Recognition of a cyanobacterial anti-sigma-factor antagonist by a helical minibinder

A protein surface that mixes hydrocarbon with charge poses a double problem: a partner must cover the nonpolar groups while leaving the polar ones either solvated or paired. The site considered here, on an anti-sigma-factor antagonist from Cyanobacteriota, was such a surface, and its partner was a minibinder of 86 residues.

Target sequence: MRSVETSVKVVRPVGALTSANVDAFKEEMIHAITSTSANEVAIDMAAVDSVDNSGLIALLAGCDTAKRHRKRLSLCDVAPRVRIVFELAQLDRAVSMVDSQELQAA

Starting binder sequence: MSERLEELIKEFKELIKEKVPEYAKDVDAAMDFAVEIFFKAGKEEKKELLETWYIRMMKFLRKYAPDSEELKELFDEIIEELKKDI

All structures and binding outcomes described here were computed predictions, with no experiment behind them.

The target's helices presented nonpolar L56, I57, L60, I84, V85, L88 and A89, with polar D52, N53, R81, E87, Q90, D92 and R93 nearby. The binder met them with its second and third helices and a loop. Each mutant was made from, and compared with, the best design so far, called the baseline. All substitutions were in the binder.

The first mutant changed E to D at position 22, in the loop, and E to N at position 36, in the second helix. E22 had formed a backbone hydrogen bond with target R81, while E36 grazed target N53 and I57. In this mutant, the predicted interaction was preserved, and the baseline stayed. D22 kept the bond, as expected of a main-chain contact, and N36 remained peripheral.

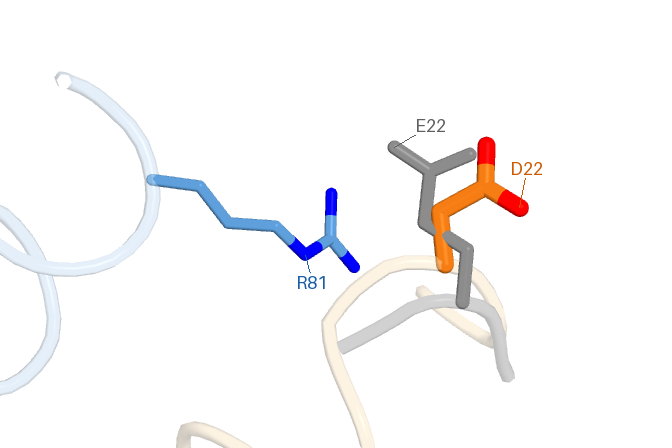
E to D at position 22 beside target R81, with the old side chain gray, the new one orange and target residues blue. These views use one predicted model apiece and draw its polar contacts as dashes; the text counts only contacts that most of the models share.

Next came D to N at position 32 and L to F at position 82. D32 had rested against target N53, whereas the binder's L82, in the fourth helix, had no lasting contact. The mutant was predicted to bind about as well as the baseline and was not carried forward. N32 still met target N53, suggesting that this contact did not need a charge.

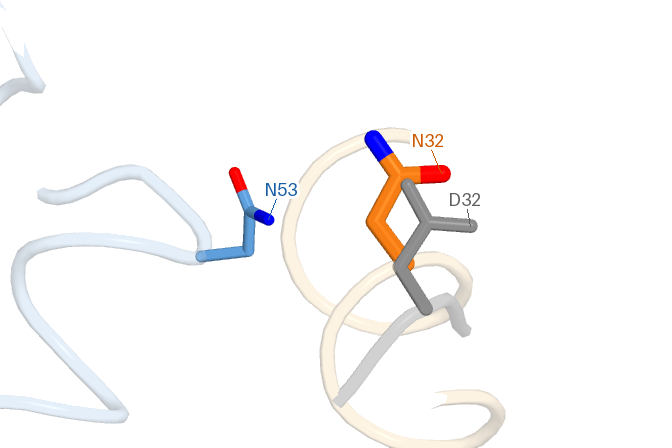
D to N at position 32, with target N53.

The third mutant combined D to L at position 26 with L to E at position 49. D26, in the second helix, had formed a salt bridge with target R81 and touched V85; L49, in the third, made a backbone hydrogen bond to target Q90. When these substitutions were introduced, predicted binding weakened. L26 lay against the same partners and E49 bonded to target Q90, but the salt bridge was gone. Leaving the arginine unpaired was a plausible cost, although the substitutions were not separated.

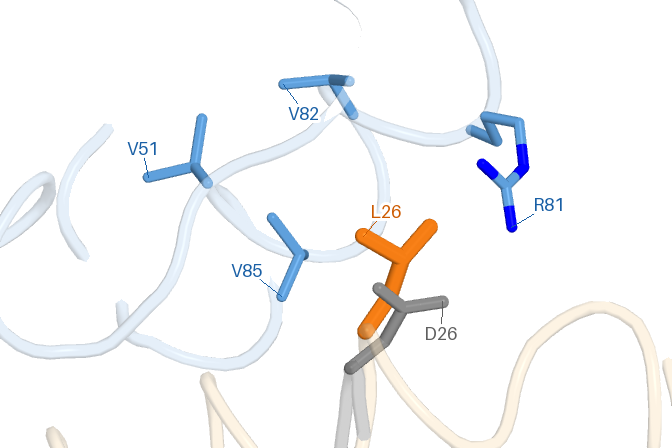
D to L at position 26, with target R81, V82 and V85.

Y to D at position 23 was paired with A to M at position 29. The loop tyrosine had leaned on target R81 and I84, and A29 on target D52. The pair was predicted to be detrimental to binding. M29 reached target D52, N53 and L56, but D23 made no sustained contact, and target R81 lost both its hydrogen bond with binder E22 and its salt bridge with D26. The ring may have organized this corner, or the methionine may have displaced it.

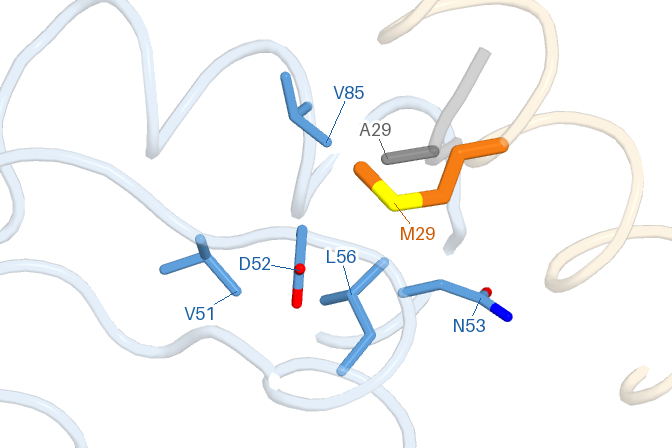
A to M at position 29, with target D52, N53 and L56.

Another mutant changed D to N at position 26 and M to L at position 57. D26 had paired with target R81, and M57, in the third helix, had covered target L88. Here the modelled interaction was weakened. Binder L57 retained that contact, while N26 touched target V85 and hydrogen-bonded to the backbone of R81. Because the amide nearly matches aspartate in shape, the missing charge was the likelier cause.

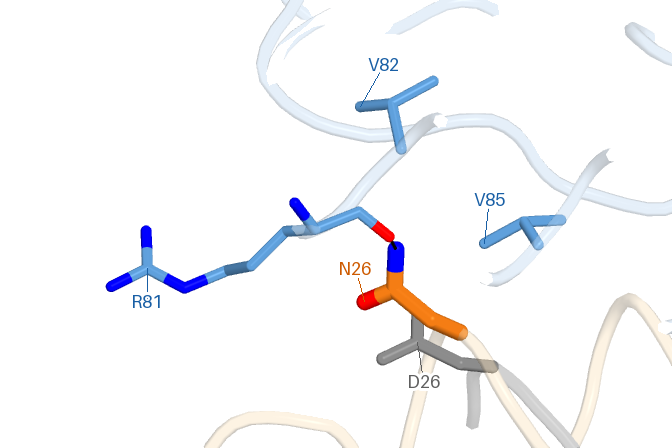
D to N at position 26, with target R81, V82 and V85.

E to I at position 22 accompanied F to N at position 33. E22 had bonded through its backbone to target R81, and F33, in the second helix, had nestled among target L56, I57, L60, A89 and L91. The mutant behaved in the prediction as a severely compromised binder. It could not be placed reliably on the target, so no new contacts could be read. A small polar amide was probably a poor substitute for a ring covering so much hydrocarbon.

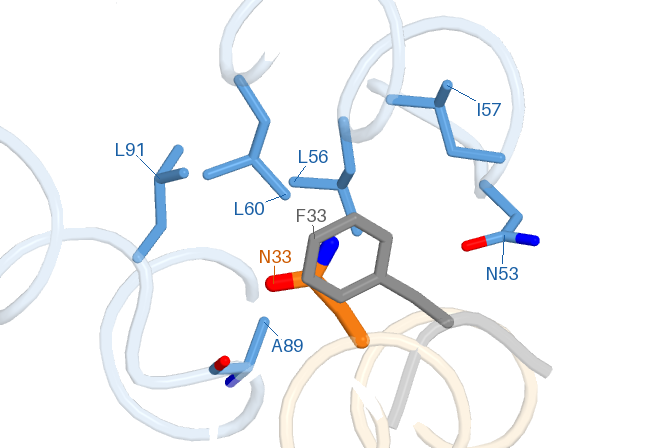
F to N at position 33, with target L56, I57, L60 and A89.

The next substitutions were E to F at position 22 and D to S at position 32, whose original residues met target R81 and N53, respectively. Their introduction left predicted binding essentially unchanged, and the baseline was retained. F22 kept the backbone bond and lay against target R81, which lost its contact with binder Y23. S32 still touched target N53. Both positions appeared tolerant of quite different side chains.

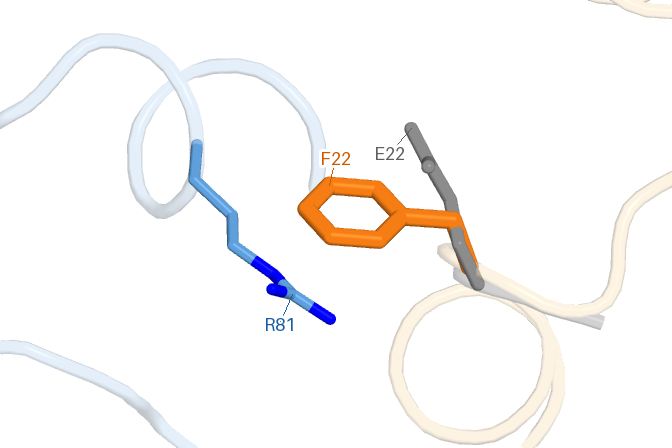
E to F at position 22, with target R81.

In the third helix, T to N at position 52 was combined with W to F at position 53. T52 had touched target Q90, and W53 had donated a hydrogen bond to the backbone of target L88. The pair was predicted to be beneficial for binding and became the baseline. Binder N52 added a hydrogen bond to target Q90, while F53 only brushed L88 and Q90. Pairing the two amides may have helped, as may removing the bulky indole; neither effect was isolated.

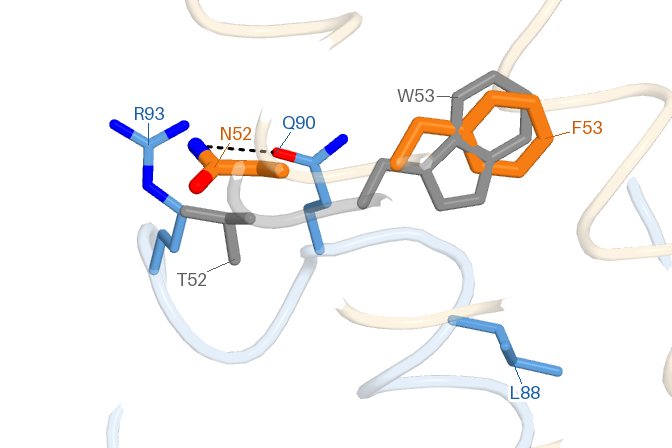
T to N at position 52 and W to F at position 53, with target L88, Q90 and R93.

This baseline then received E to Q at position 22 and A to K at position 30. E22 had retained its backbone bond to target R81, and A30, in the second helix, sat against target L88. In this mutant, the predicted interaction was greatly weakened, and no dependable bound arrangement emerged. Since position 22 had accepted other residues, the likelier explanation was that a long, charged lysine could not fit where a methyl group had met leucine.

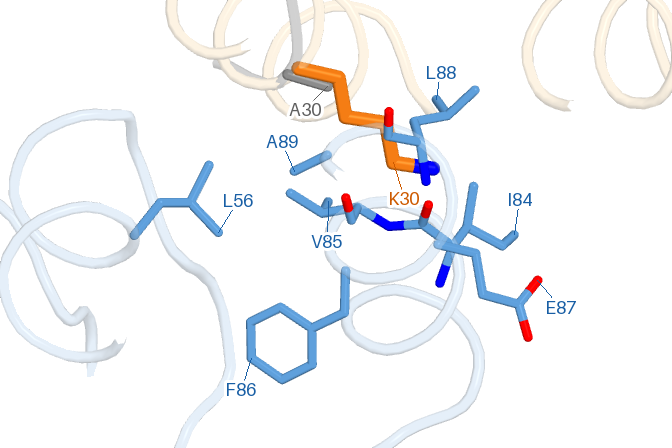
A to K at position 30, laid onto the earlier design's pose, with target V85, L88 and A89.

E to Q at position 48 came with F to R at position 53. E48, in the third helix, had formed a salt bridge with target R93, and F53 had skimmed target L88 and Q90. The mutant was modelled as a compromised binder. R53 settled against target Q90, but Q48 made only glancing contact with R93. Removing an acid and adding a base near a target arginine probably worsened the electrostatic match.

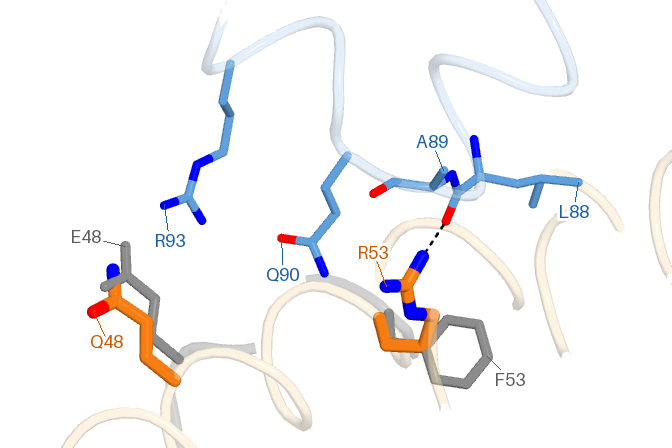
F to R at position 53 and E to Q at position 48, with target L88, Q90 and R93.

D to W at position 26 was then combined with E to Q at position 48. The two acids had paired with target R81 and R93, respectively. When both were replaced, predicted binding fell sharply. W26 spread across target S50, R81, V82 and V85, while Q48 scarcely reached R93. The broader contact apparently could not repay the loss of both salt bridges.

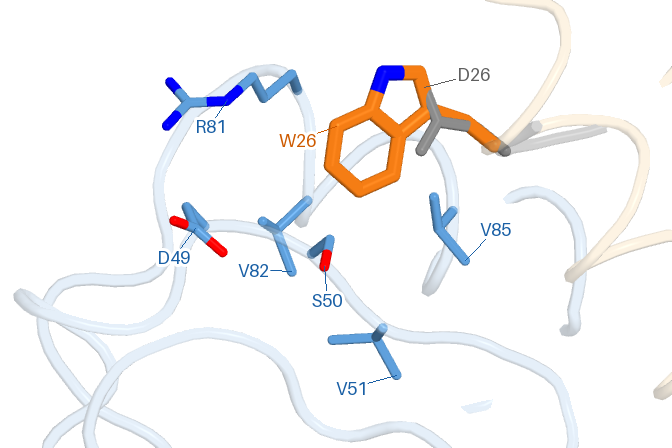
D to W at position 26, with target S50, R81, V82 and V85.

The following mutant carried A to F at position 29 and Y to H at position 64. A29 had adjoined target D52, and Y64, in the third helix, had rested on target I84. The pair was predicted to be strongly detrimental. F29 still met target D52, but H64 hardly reached I84, and binder D32 lost target N53. Crowding by the new phenyl ring and poorer cover of the isoleucine were both possible, though the contacts did not clearly explain so large a loss.

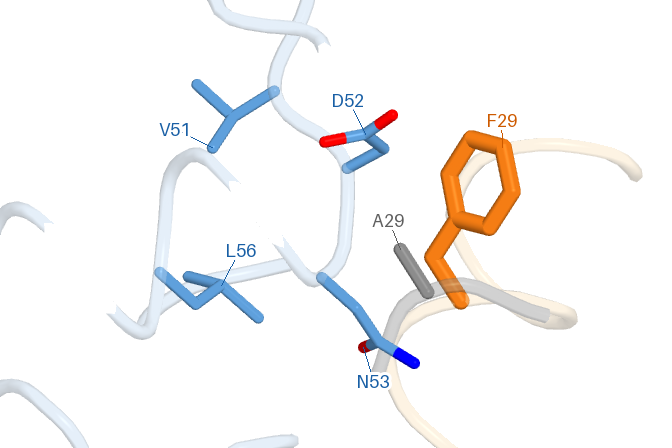
A to F at position 29, with target D52, N53 and L56.

D to N at position 26 returned, now with E to I at position 36. In the baseline, D26 paired with target R81 and E36 hydrogen-bonded to target N53. The computed interaction was weakened in this mutant. N26 again exchanged the salt bridge for a bond to the arginine's backbone, and I36 could not keep the bond to target N53. The recurrence supported a role for charge at position 26, although either loss could have contributed.

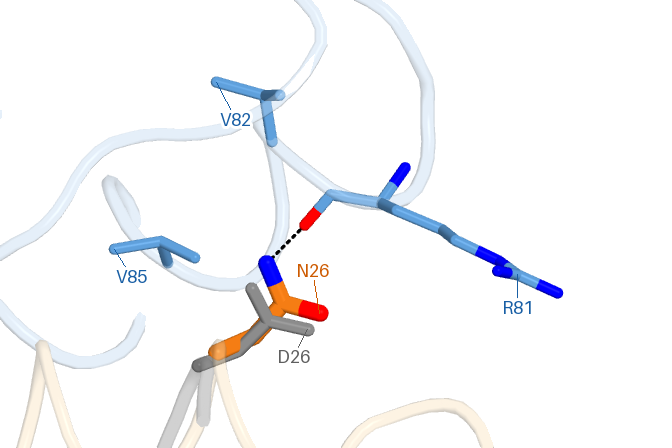
D to N at position 26, shown beside target R81 and V85.

F to Y at position 33 and Y to F at position 64 added a hydroxyl to one ring and removed it from another. F33 had contacted target L56, I57, L60 and A89, and Y64 had contacted target I84. The mutant behaved as a poorer binder in the prediction. F64 kept its partner, whereas Y33 lost target L60 and gained a backbone hydrogen bond to N53. The nonpolar patch probably accommodated the hydroxyl poorly.

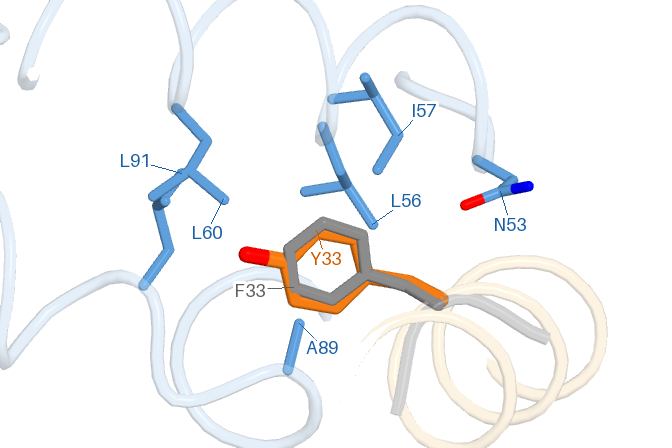
F to Y at position 33, with target N53, L56, I57, L60 and A89.

A to V at position 29 was joined by F to R at position 33. A29 had bordered target D52, and F33 had occupied the patch around target L56 and L60. With these substitutions, predicted binding was greatly weakened. R33 retained only target L56, V29 made just marginal contacts, and binder D32 and E36 lost their interactions with target N53. Placing a charge against hydrocarbon likely unsettled the second helix, perhaps aided by the branched valine.

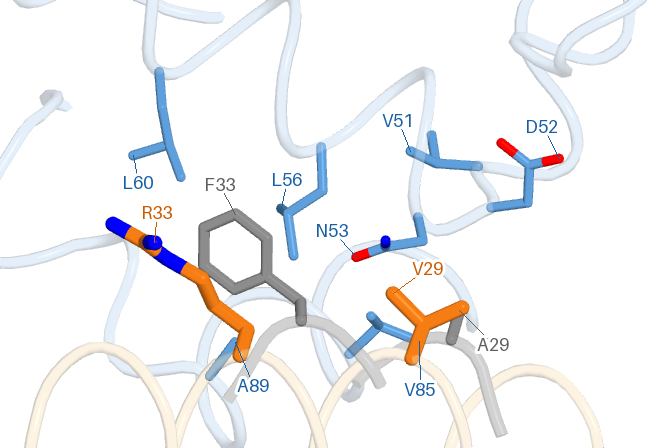
F to R at position 33 and A to V at position 29, with target D52, N53, L56 and L60.

D to E at position 26 was made together with A to V at position 34. D26 had paired with target R81 and touched V85, while A34 had no persistent partner. The pair was predicted to benefit binding and became the baseline. E26 kept the salt bridge, and binder V34 and A30 both gained contact with target A89, although binder N52 lost its hydrogen bond to Q90 and Y64 its contact with I84. The longer acid, fuller cover of the target alanine, or both could have accounted for the gain.

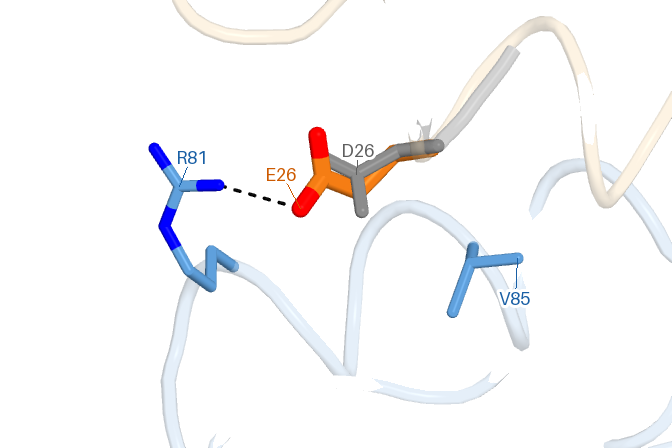
D to E at position 26, with target R81 and V85.

F to I at position 33 was combined with N to D at position 52. F33 had spanned target L56, I57, L60 and A89, and N52 had lain against target Q90. In this mutant, the predicted interaction was greatly weakened. Binder D52 formed a salt bridge with target R93, but I33 failed to reach target I57, and D32 lost target N53. Nonpolar character alone seemed insufficient at position 33, though the new acid may have shared responsibility.

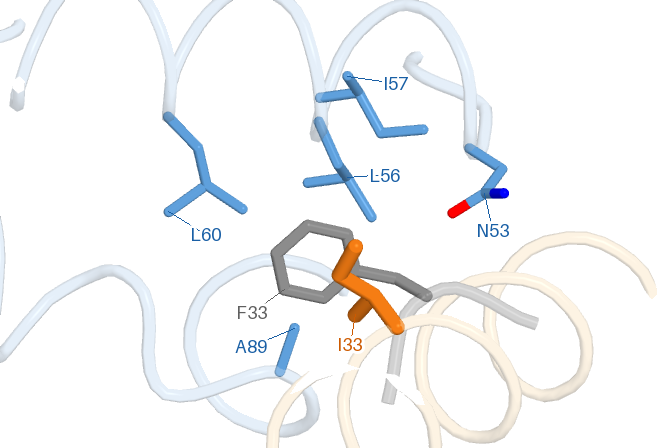
F to I at position 33, with target L56, I57, L60 and A89.

The best design overall carried D to E at position 26, A to V at position 34, T to N at position 52 and W to F at position 53. It was predicted to bind far better than the starting design, with a confidently modelled interface.

Final binder sequence: MSERLEELIKEFKELIKEKVPEYAKEVDAAMDFVVEIFFKAGKEEKKELLENFYIRMMKFLRKYAPDSEELKELFDEIIEELKKDI

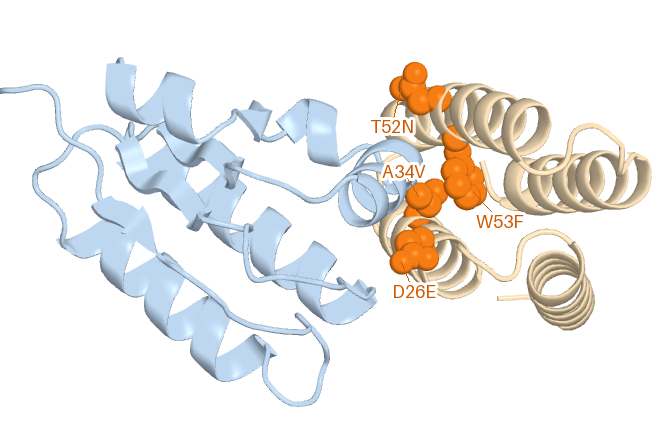
The final complex, with the target pale blue, the binder pale orange and side chains that differ from the start as orange spheres.

The predictions favored a nonpolar center flanked by acids. Binder F33 covered target L56, I57, L60 and A89, and mutants bearing N, Y, R or I there all fared worse. Alanine was favored at positions 29 and 30, and acids at positions 26 and 48 to pair with target R81 and R93. Binder E26 with V34, and N52 with F53, were supported only as pairs. Binder Y23, M57 and F60 covered the surface around target I84 and L88, and R56 paired with target D92, although the last two binder residues were never varied. Positions 22 and 32 appeared permissive. The changes to avoid, on these predictions, were neutralizing the flanking acids, enlarging the close-set alanines, and putting a polar or smaller side chain in place of the central phenyl ring.